# Shaping a minibinder against a PadR-family transcription regulator

The target is a transcription regulator PadR N-terminal domain-containing protein from Actinomycetes.

Target sequence: MTRAAFFVLTALADQPRHGYGILRETEELSGGEVQLRVGTLYGVLDRLTADGLIVLDREEVQQGRLRRYYRLTDDGVAALDAEAERMAAGAGAAKRRIAEGRRVRPAAEGPAGLEPPTAPGLAGGYA

Starting binder sequence: SEVEEELKELKELLEENGKDYLYSEYLEEIKEIADSSDDDDSEKGILKLIKYDMQFINDMKDD

Predicted starting complex, target first:
Amino acid sequence: MTRAAFFVLTALADQPRHGYGILRETEELSGGEVQLRVGTLYGVLDRLTADGLIVLDREEVQQGRLRRYYRLTDDGVAALDAEAERMAAGAGAAKRRIAEGRRVRPAAEGPAGLEPPTAPGLAGGYA
Amino acid sequence: SEVEEELKELKELLEENGKDYLYSEYLEEIKEIADSSDDDDSEKGILKLIKYDMQFINDMKDD
């Protein structure tokens, strides 16, 4: 699963969203690291739809123009959940290795533990 | 051509929404597709992207 696909699925995990809403949420969730252009966003949406991970939730006509909302399917939720679990396991392994390195070679600051709040990310191992 | 007609519609839509300053950004992405493909498939890809651009602009109106 690409980083873009992961954050797009995550953006849809709490509610259906239209394309602009997905793009904004993806940027916020990734801390600005995933910034999609319109063509790339819709390419990801098309692929996730073809894979059965998202579907059209509803359409609205507003001022004569069509607005489309997307949602996760059950398969999309399962795929996202599995990927999030893999990332959490990788983050746990990294934290344990860092802590083990500190026992062998104590840090200069001593008791200030290393508690990174985030996983190393799938981009390093998945891209 | 069909691409020229659709680009005119895209530009008009941006102007109607007070976002004509974004036209150059959308045109830049379209040109990248044109430069990466040298046949009839590039035209279909460009038309598809313009359609998505107009849908995206419509999404922005109430957000």

All structures and effects on binding here are computed predictions, untested by experiment.

## Round 1: Leu13Tyr, Tyr52Gln and Asp63Gln

In the starting binder, Leu13 in helix 1 rests against target Arg65, and the terminal Asp63 against target Tyr20. Tyr52, in helix 3, lies against target Tyr42 and hydrogen-bonds to target Asp46.

The predicted effect of changing all three is negative, so the starting design stays. The variant has no reliable modelled placement on the target. Losing the ring at position 52 is a plausible cause, but the changes cannot be separated.

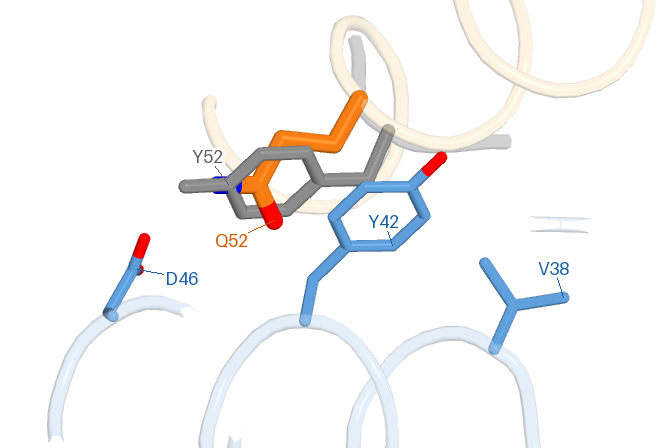
Tyr52Gln overlaid on the earlier pose, with the old side chain gray, the new one orange, and target Val38, Tyr42 and Asp46 blue. Each close-up shows one of several predicted models, with close polar atoms joined by dashes; the text goes by what most predictions agree on, which may be fewer bonds.

## Round 2: Phe56Asn

Binder Phe56 projects from helix 3 into a largely nonpolar patch formed by target Gly19, Tyr20, Leu23, Val38 and Leu41.

With asparagine here, predicted affinity falls, and the change is dropped. No bound arrangement emerges with confidence. A small, polar amide probably cannot cover this patch as the phenyl ring does, and it is costly to withdraw from water.

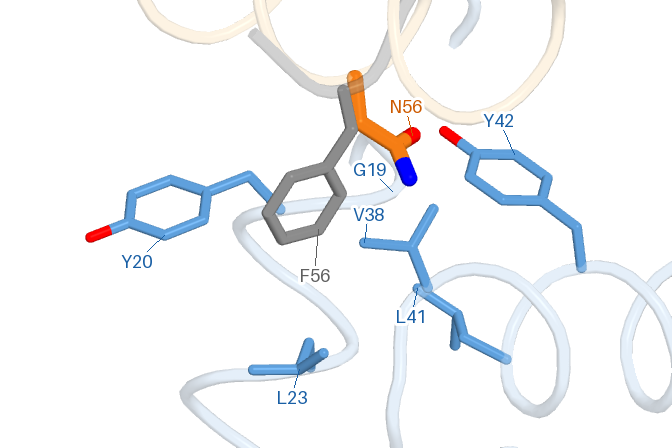
Phe56Asn overlaid on the earlier pose, among target Gly19, Tyr20, Leu23, Val38, Leu41 and Tyr42.

## Round 3: Leu13Asp, Glu29Ala and Met60Ile

Binder Leu13 touches target Arg65, and Met60 in helix 3 touches target Tyr20. Glu29, in helix 2, lies along target Arg37 and hydrogen-bonds to the backbone of target Gly39.

Together the changes are predicted to impair binding, and none is kept. The variant's position is uncertain. Alanine cannot make the glutamate's hydrogen bond, though a charge at position 13 or a branched side chain at 60 could also contribute.

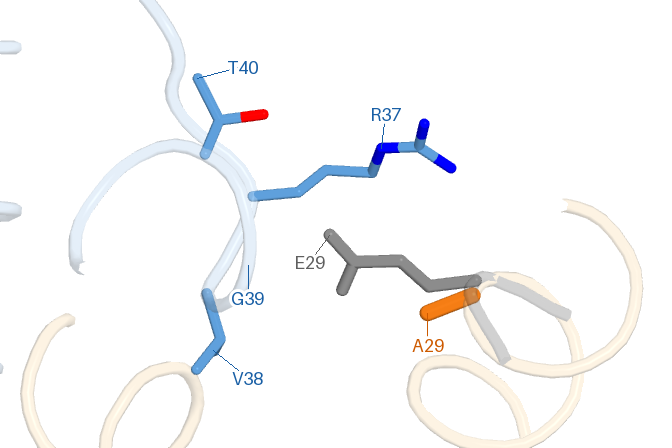
Glu29Ala overlaid on the earlier pose, beside target Arg37, Val38, Gly39 and Thr40.

## Round 4: Lys61Ile

Lys61 sits in the binder's tail, just beyond helix 3, with its positive charge close to that of target Arg65.

Predicted affinity rises sharply with isoleucine, making this the best design so far. Ile61 packs against target Arg65, and its backbone hydrogen-bonds to target Arg67. Binder Asn17 and Asn58 gain hydrogen bonds to target Arg65, as does binder Gln55 to target Tyr70. Meanwhile, binder Asp59 and Asp62 lose their salt bridges to Arg67, and Asp59 its backbone hydrogen bond there. Replacing repulsion with nonpolar packing probably lets Arg65 settle against the binder, outweighing those losses.

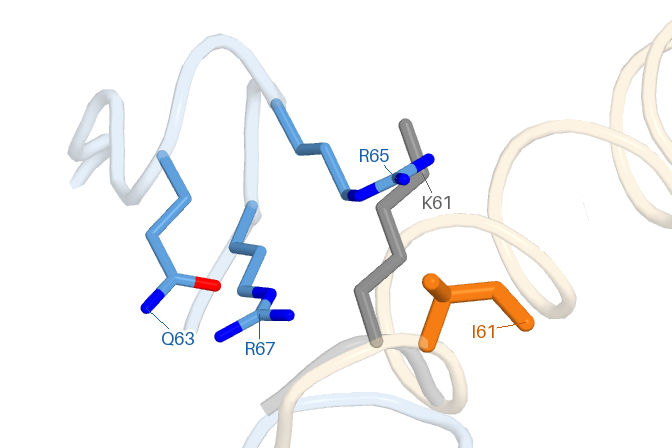
Lys61Ile with target Gln63, Arg65 and Arg67.

## Round 5: Tyr26Asp

In the design now carrying Ile61, Tyr26 of helix 2 only grazes target Val38.

The aspartate variant is expected to be a much weaker binder and is set aside. It finds no dependable position on the target. So slight a contact hardly explains the loss; the tyrosine may instead support the binder's own helical packing.

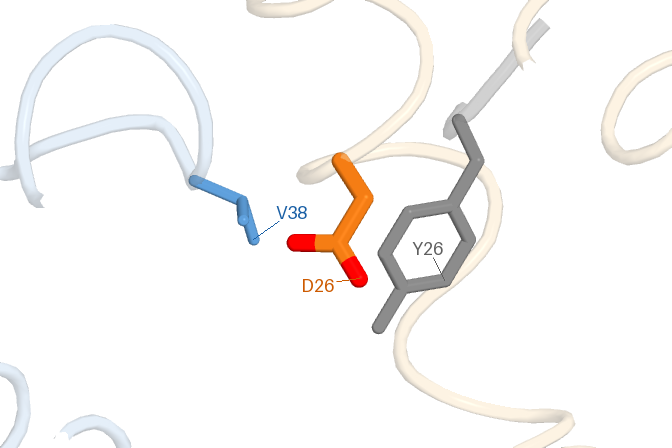
Tyr26Asp overlaid on the earlier pose, near target Val38.

## Round 6: Tyr52Lys

Binder Tyr52 still leans on target Tyr42 and hydrogen-bonds to target Asp46.

The modelled interaction gets much weaker with lysine, so tyrosine stays. New contacts cannot be assigned reliably. Although lysine could in principle pair with Asp46, it lacks a broad, rigid ring, as did the glutamine in round 1. The site seems to favor aromatic packing combined with a hydrogen bond.

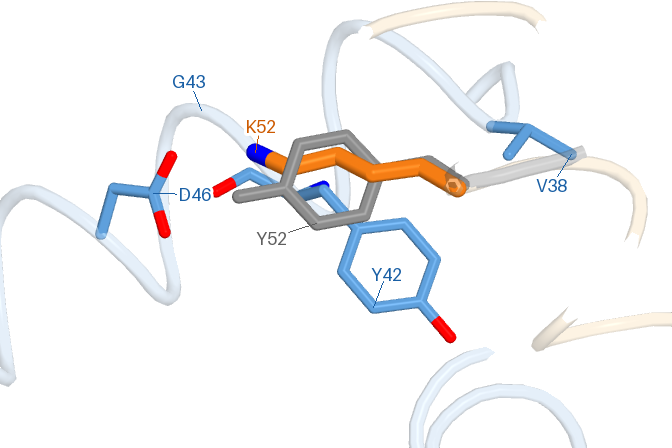
Tyr52Lys overlaid on the earlier pose, with target Val38, Tyr42, Gly43 and Asp46.

## Round 7: Glu29Ser, Asp53Gln and Asp59Pro

Binder Glu29 forms a salt bridge with target Arg37 and a hydrogen bond to target Gly39. In helix 3, Asp53 brushes target Val38, while Asp59 nestles against target His18 and Tyr20 and hydrogen-bonds to the backbone of target Gly19 and Tyr20.

The predicted effect is strongly negative, and the set is discarded. No convincing complex forms in the prediction. Proline removes the hydrogen-bonding carboxylate and may distort the helix, while serine may be too short to replace Glu29.

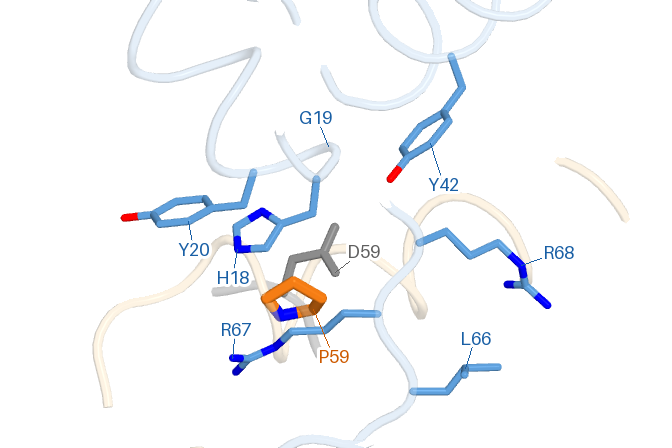
Asp59Pro overlaid on the earlier pose, with nearby target residues including His18, Gly19 and Tyr20.

## Round 8: Asp38Ser, Asp39Gly and Asp63Gln

Binder Asp38 and Asp39 lie in a loop that makes no lasting contact with the target. Binder Asp63 hydrogen-bonds to target His18 and rests on target Tyr20.

This combination is predicted to improve binding, and all three changes join Ile61 in the best design so far. The binder's new Gln63 packs against His18 and Tyr20 without the former hydrogen bond, while its Ser38 and Gly39 still make no steady contact. A neutral amide may suit those rings, or the loop may benefit from less crowded negative charge. No single change can be credited.

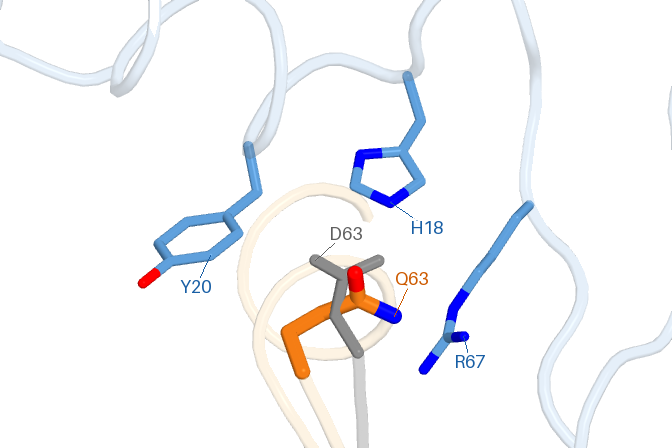
Asp63Gln with target His18, Tyr20 and Arg67.

## Round 9: Phe56Asn

The change from round 2 returns in the updated binder, where Phe56 contacts target Tyr42 as well as Gly19, Tyr20, Leu23, Val38 and Leu41.

Predicted affinity falls steeply, and Phe56 is retained. Again the binder cannot be placed with confidence. The gains made elsewhere apparently cannot substitute for filling this nonpolar patch.

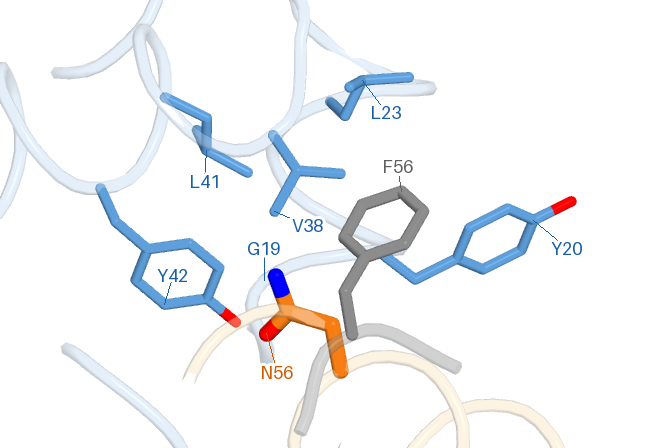
Phe56Asn overlaid on the earlier pose, facing target Gly19, Tyr20, Leu23, Val38, Leu41 and Tyr42.

## Round 10: Lys8Glu, Met54Phe and Phe56Leu

Binder Lys8 in helix 1 and Met54 in helix 3 have no persistent target contacts, whereas Phe56 spans the nonpolar patch.

The variant is expected to be a weaker binder and is not carried forward. Glu8 and Phe54 gain no steady contacts. Leu56 reaches target Tyr20, Leu23 and Tyr42 but misses Gly19, Val38 and Leu41. Binder Tyr26 now packs against target Val38, but hydrogen bonds from binder Asn17 to target Arg65 and binder Gln55 to target Tyr42 disappear. Leucine probably offers suitable chemistry with too little surface, although its effect is not isolated.

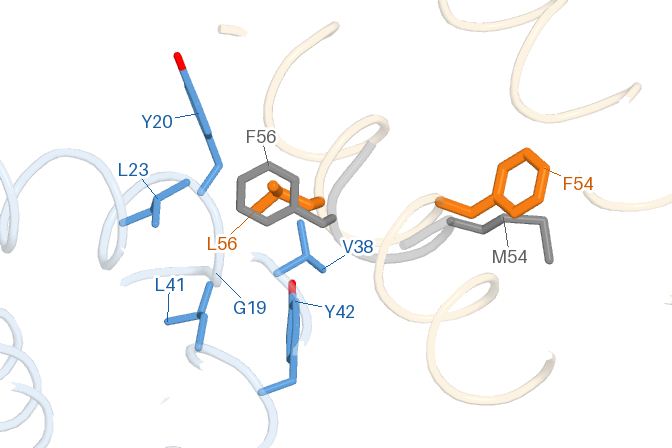
Phe56Leu and Met54Phe with target Gly19, Tyr20, Leu23, Val38, Leu41 and Tyr42.

## Round 11: Leu13Tyr, Asn17Glu and Ile61Tyr

These binder positions surround target Arg65. From helix 1, Leu13 skims it and Asn17 hydrogen-bonds to it, while Ile61 packs against it from the tail.

The modelled interaction becomes far weaker, and the changes are rejected. Tyr13 still only skims Arg65, and Glu17 forms a salt bridge with it. Tyr61 keeps the isoleucine's contacts and adds packing and a hydrogen bond with target Gln63. Binder Asn58 shifts its hydrogen bond from Arg65 to the backbone of target Leu66, binder Asp62 leaves target Gln63, and binder Tyr26 settles on target Val38. These contacts do not explain so large a loss, a reminder that added contacts need not raise predicted affinity.

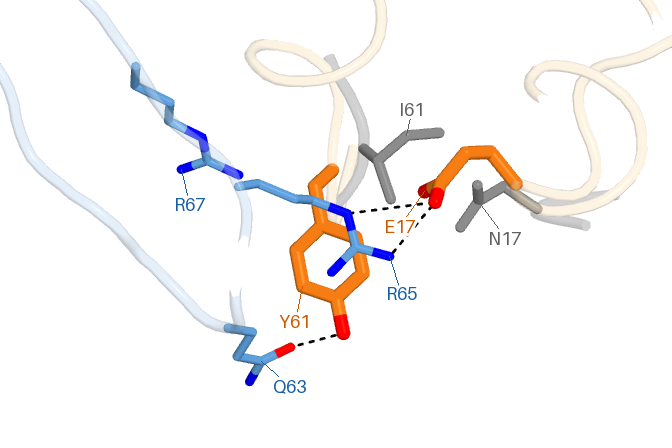
Ile61Tyr and Asn17Glu with target Gln63, Arg65 and Arg67.

## Round 12: Leu49Asp

Leu49, in the binder's third helix, makes only glancing contact with target Val38 and Gly39.

Aspartate is predicted to impair binding severely, so leucine remains. The variant has no well-defined bound position. As at position 26, a charge may be disrupting the binder's own packing or sitting unfavorably near the nonpolar Val38.

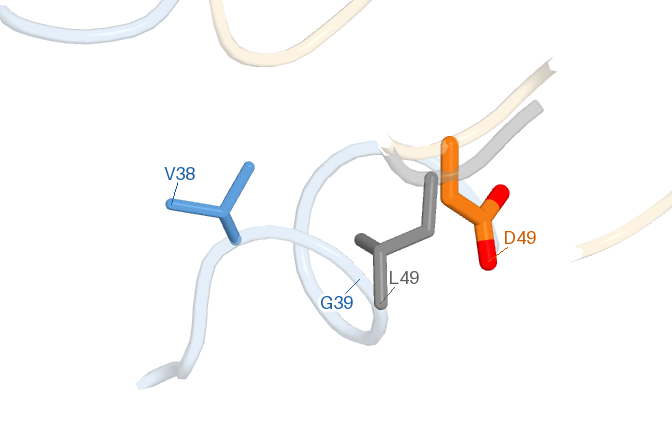
Leu49Asp overlaid on the earlier pose, near target Val38 and Gly39.

## Round 13: Asp53Glu

Binder Asp53 lightly touches target Val38. Glutamate preserves its charge and adds one methylene group.

Predicted affinity is essentially unchanged, and the best design so far keeps Asp53. Both Glu53 and binder Tyr26 pack against Val38 in the variant. The longer side chain seems to be tolerated, with the extra packing bringing little net benefit.

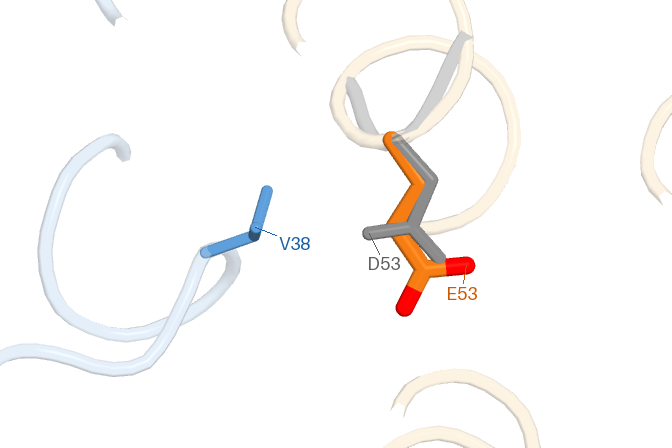
Asp53Glu beside target Val38.

## Round 14: Asp59Leu

Binder Asp59 touches target His18 and Tyr20 and hydrogen-bonds to the backbone of target Gly19 and Tyr20, at the start of a helix.

Leucine has a strongly negative predicted effect and is not adopted. No trustworthy pose results. Backbone NH groups at a helix's start lack partners within that helix, and a carboxylate suits them well. Leucine has a similar branched shape but no side-chain acceptor, which probably accounts for the loss.

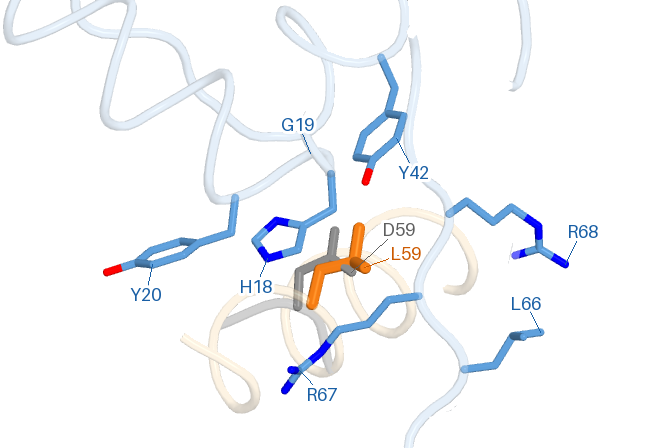
Asp59Leu overlaid on the earlier pose, with target residues including His18, Gly19, Tyr20 and Arg67.

## Round 15: Tyr52Leu, Met60Val and Gln63Tyr

Binder Tyr52 engages target Tyr42 and Asp46. Binder Met60 and Gln63 both rest on target Tyr20, with the glutamine also touching target His18.

A much weaker binder is expected, and none of the changes survives. The bound arrangement is unresolved. Leucine offers neither the ring nor the hydroxyl of Tyr52, consistent with earlier losses there, though valine's shorter reach or a bulky terminal tyrosine may also matter.

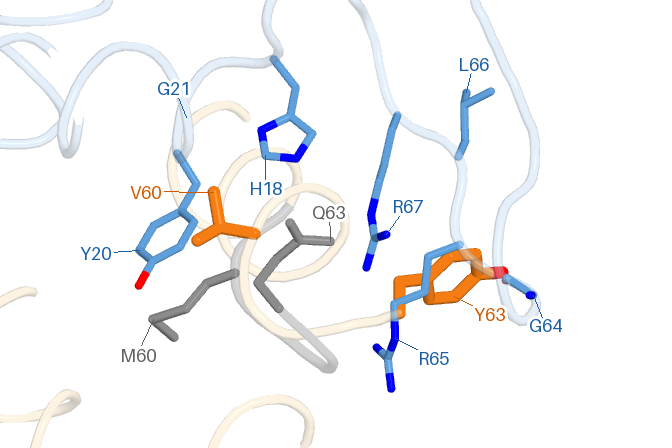
Gln63Tyr and Met60Val overlaid on the earlier pose, with target residues including His18, Tyr20 and Arg67.

## Round 16: Glu29Lys, Asp53Glu and Asp59Gln

Binder Glu29 lies against target Arg37 and bonds to the backbone of target Gly39. Binder Asp53 grazes target Val38, and Asp59 bonds to the backbone of target Gly19 and Tyr20.

Predicted affinity falls greatly, leaving the best design so far unchanged. The new contacts are too uncertain to interpret. Since Asp53Glu alone is neutral, suspicion rests on the others: Lys29 would bring positive charge toward Arg37, and Gln59 is longer than aspartate and uncharged.

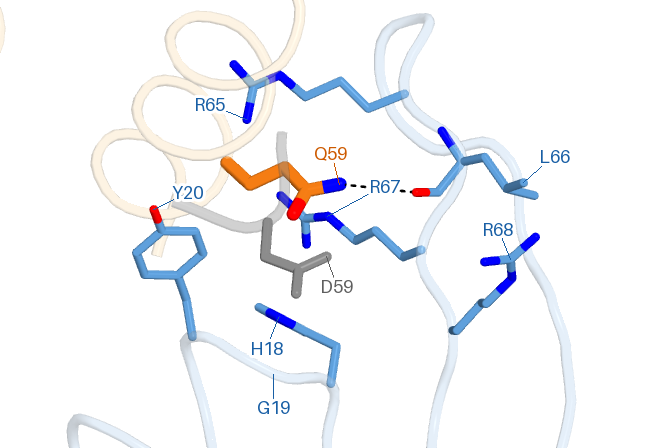
Asp59Gln with target residues including His18, Gly19, Tyr20 and Arg67.

## Round 17: Lys11Ile, Asp41Ser and Ile61Leu

Neither binder Lys11 in helix 1 nor Asp41 in helix 3 contacts the target consistently. Ile61 packs against target Arg65 and bonds through its backbone to target Arg67.

The modelled interaction gets much weaker, and the changes are dropped. With no reliable pose, contacts offer no explanation. Position 61 may need isoleucine's particular shape as well as its lack of charge, or the other changes may disturb the binder's fold.

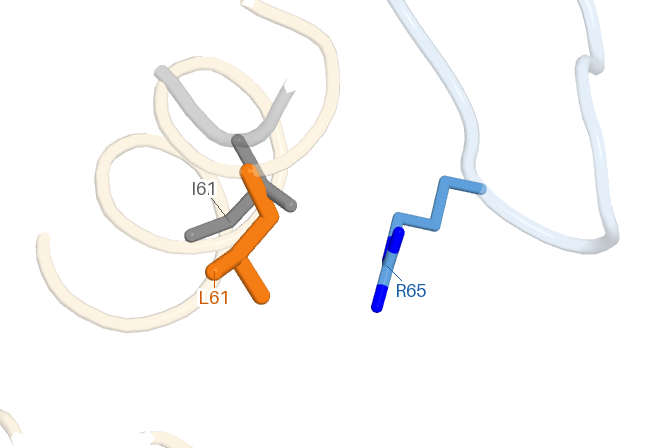
Ile61Leu beside target Arg65.

## The final design: Asp38Ser, Asp39Gly, Lys61Ile and Asp63Gln

The best design overall comes from round 8. Its interface is confidently modelled, and it is expected to be a much stronger binder than the starting design.

Final binder sequence: SEVEEELKELKELLEENGKDYLYSEYLEEIKEIADSSSGDDSEKGILKLIKYDMQFINDMIDQ

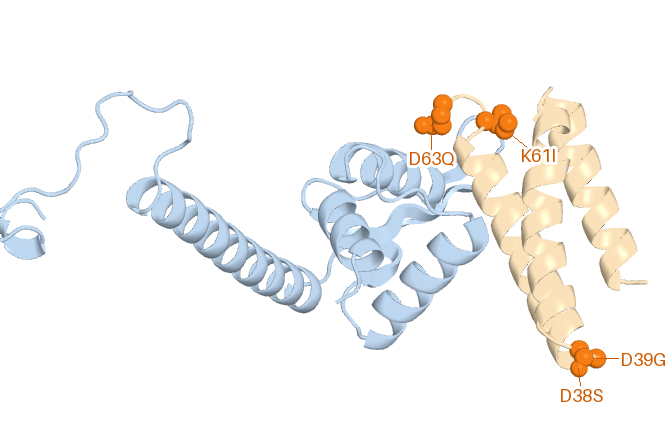
The final complex, with the target pale blue, the binder pale orange, and side chains that differ from the start as orange spheres.

## What this target wants from a binder

The predictions favor an interface built on binder helix 3. Position 56 calls for a large aromatic side chain to cover the patch around target Tyr20, Leu23 and Val38. Position 52 favors tyrosine, which reaches both target Tyr42 and Asp46, and position 59 favors aspartate against the backbone of target Gly19 and Tyr20.

Beside target Arg65, isoleucine at binder position 61 gives the clearest predicted gain, accompanied by hydrogen bonds from binder Asn17, Gln55 and Asn58. Acidic binder residues Glu29 and Glu32 complement target Arg37, though neither is tested alone. Binder Ser38, Gly39 and Gln63 are favored as a group.

The predictions argue against positive charge beside the target's arginines, smaller or nonaromatic residues at binder positions 52 and 56, and loss of the carboxylate at 59. They also disfavor aspartate in place of binder Tyr26 or Leu49, however lightly those residues touch the target.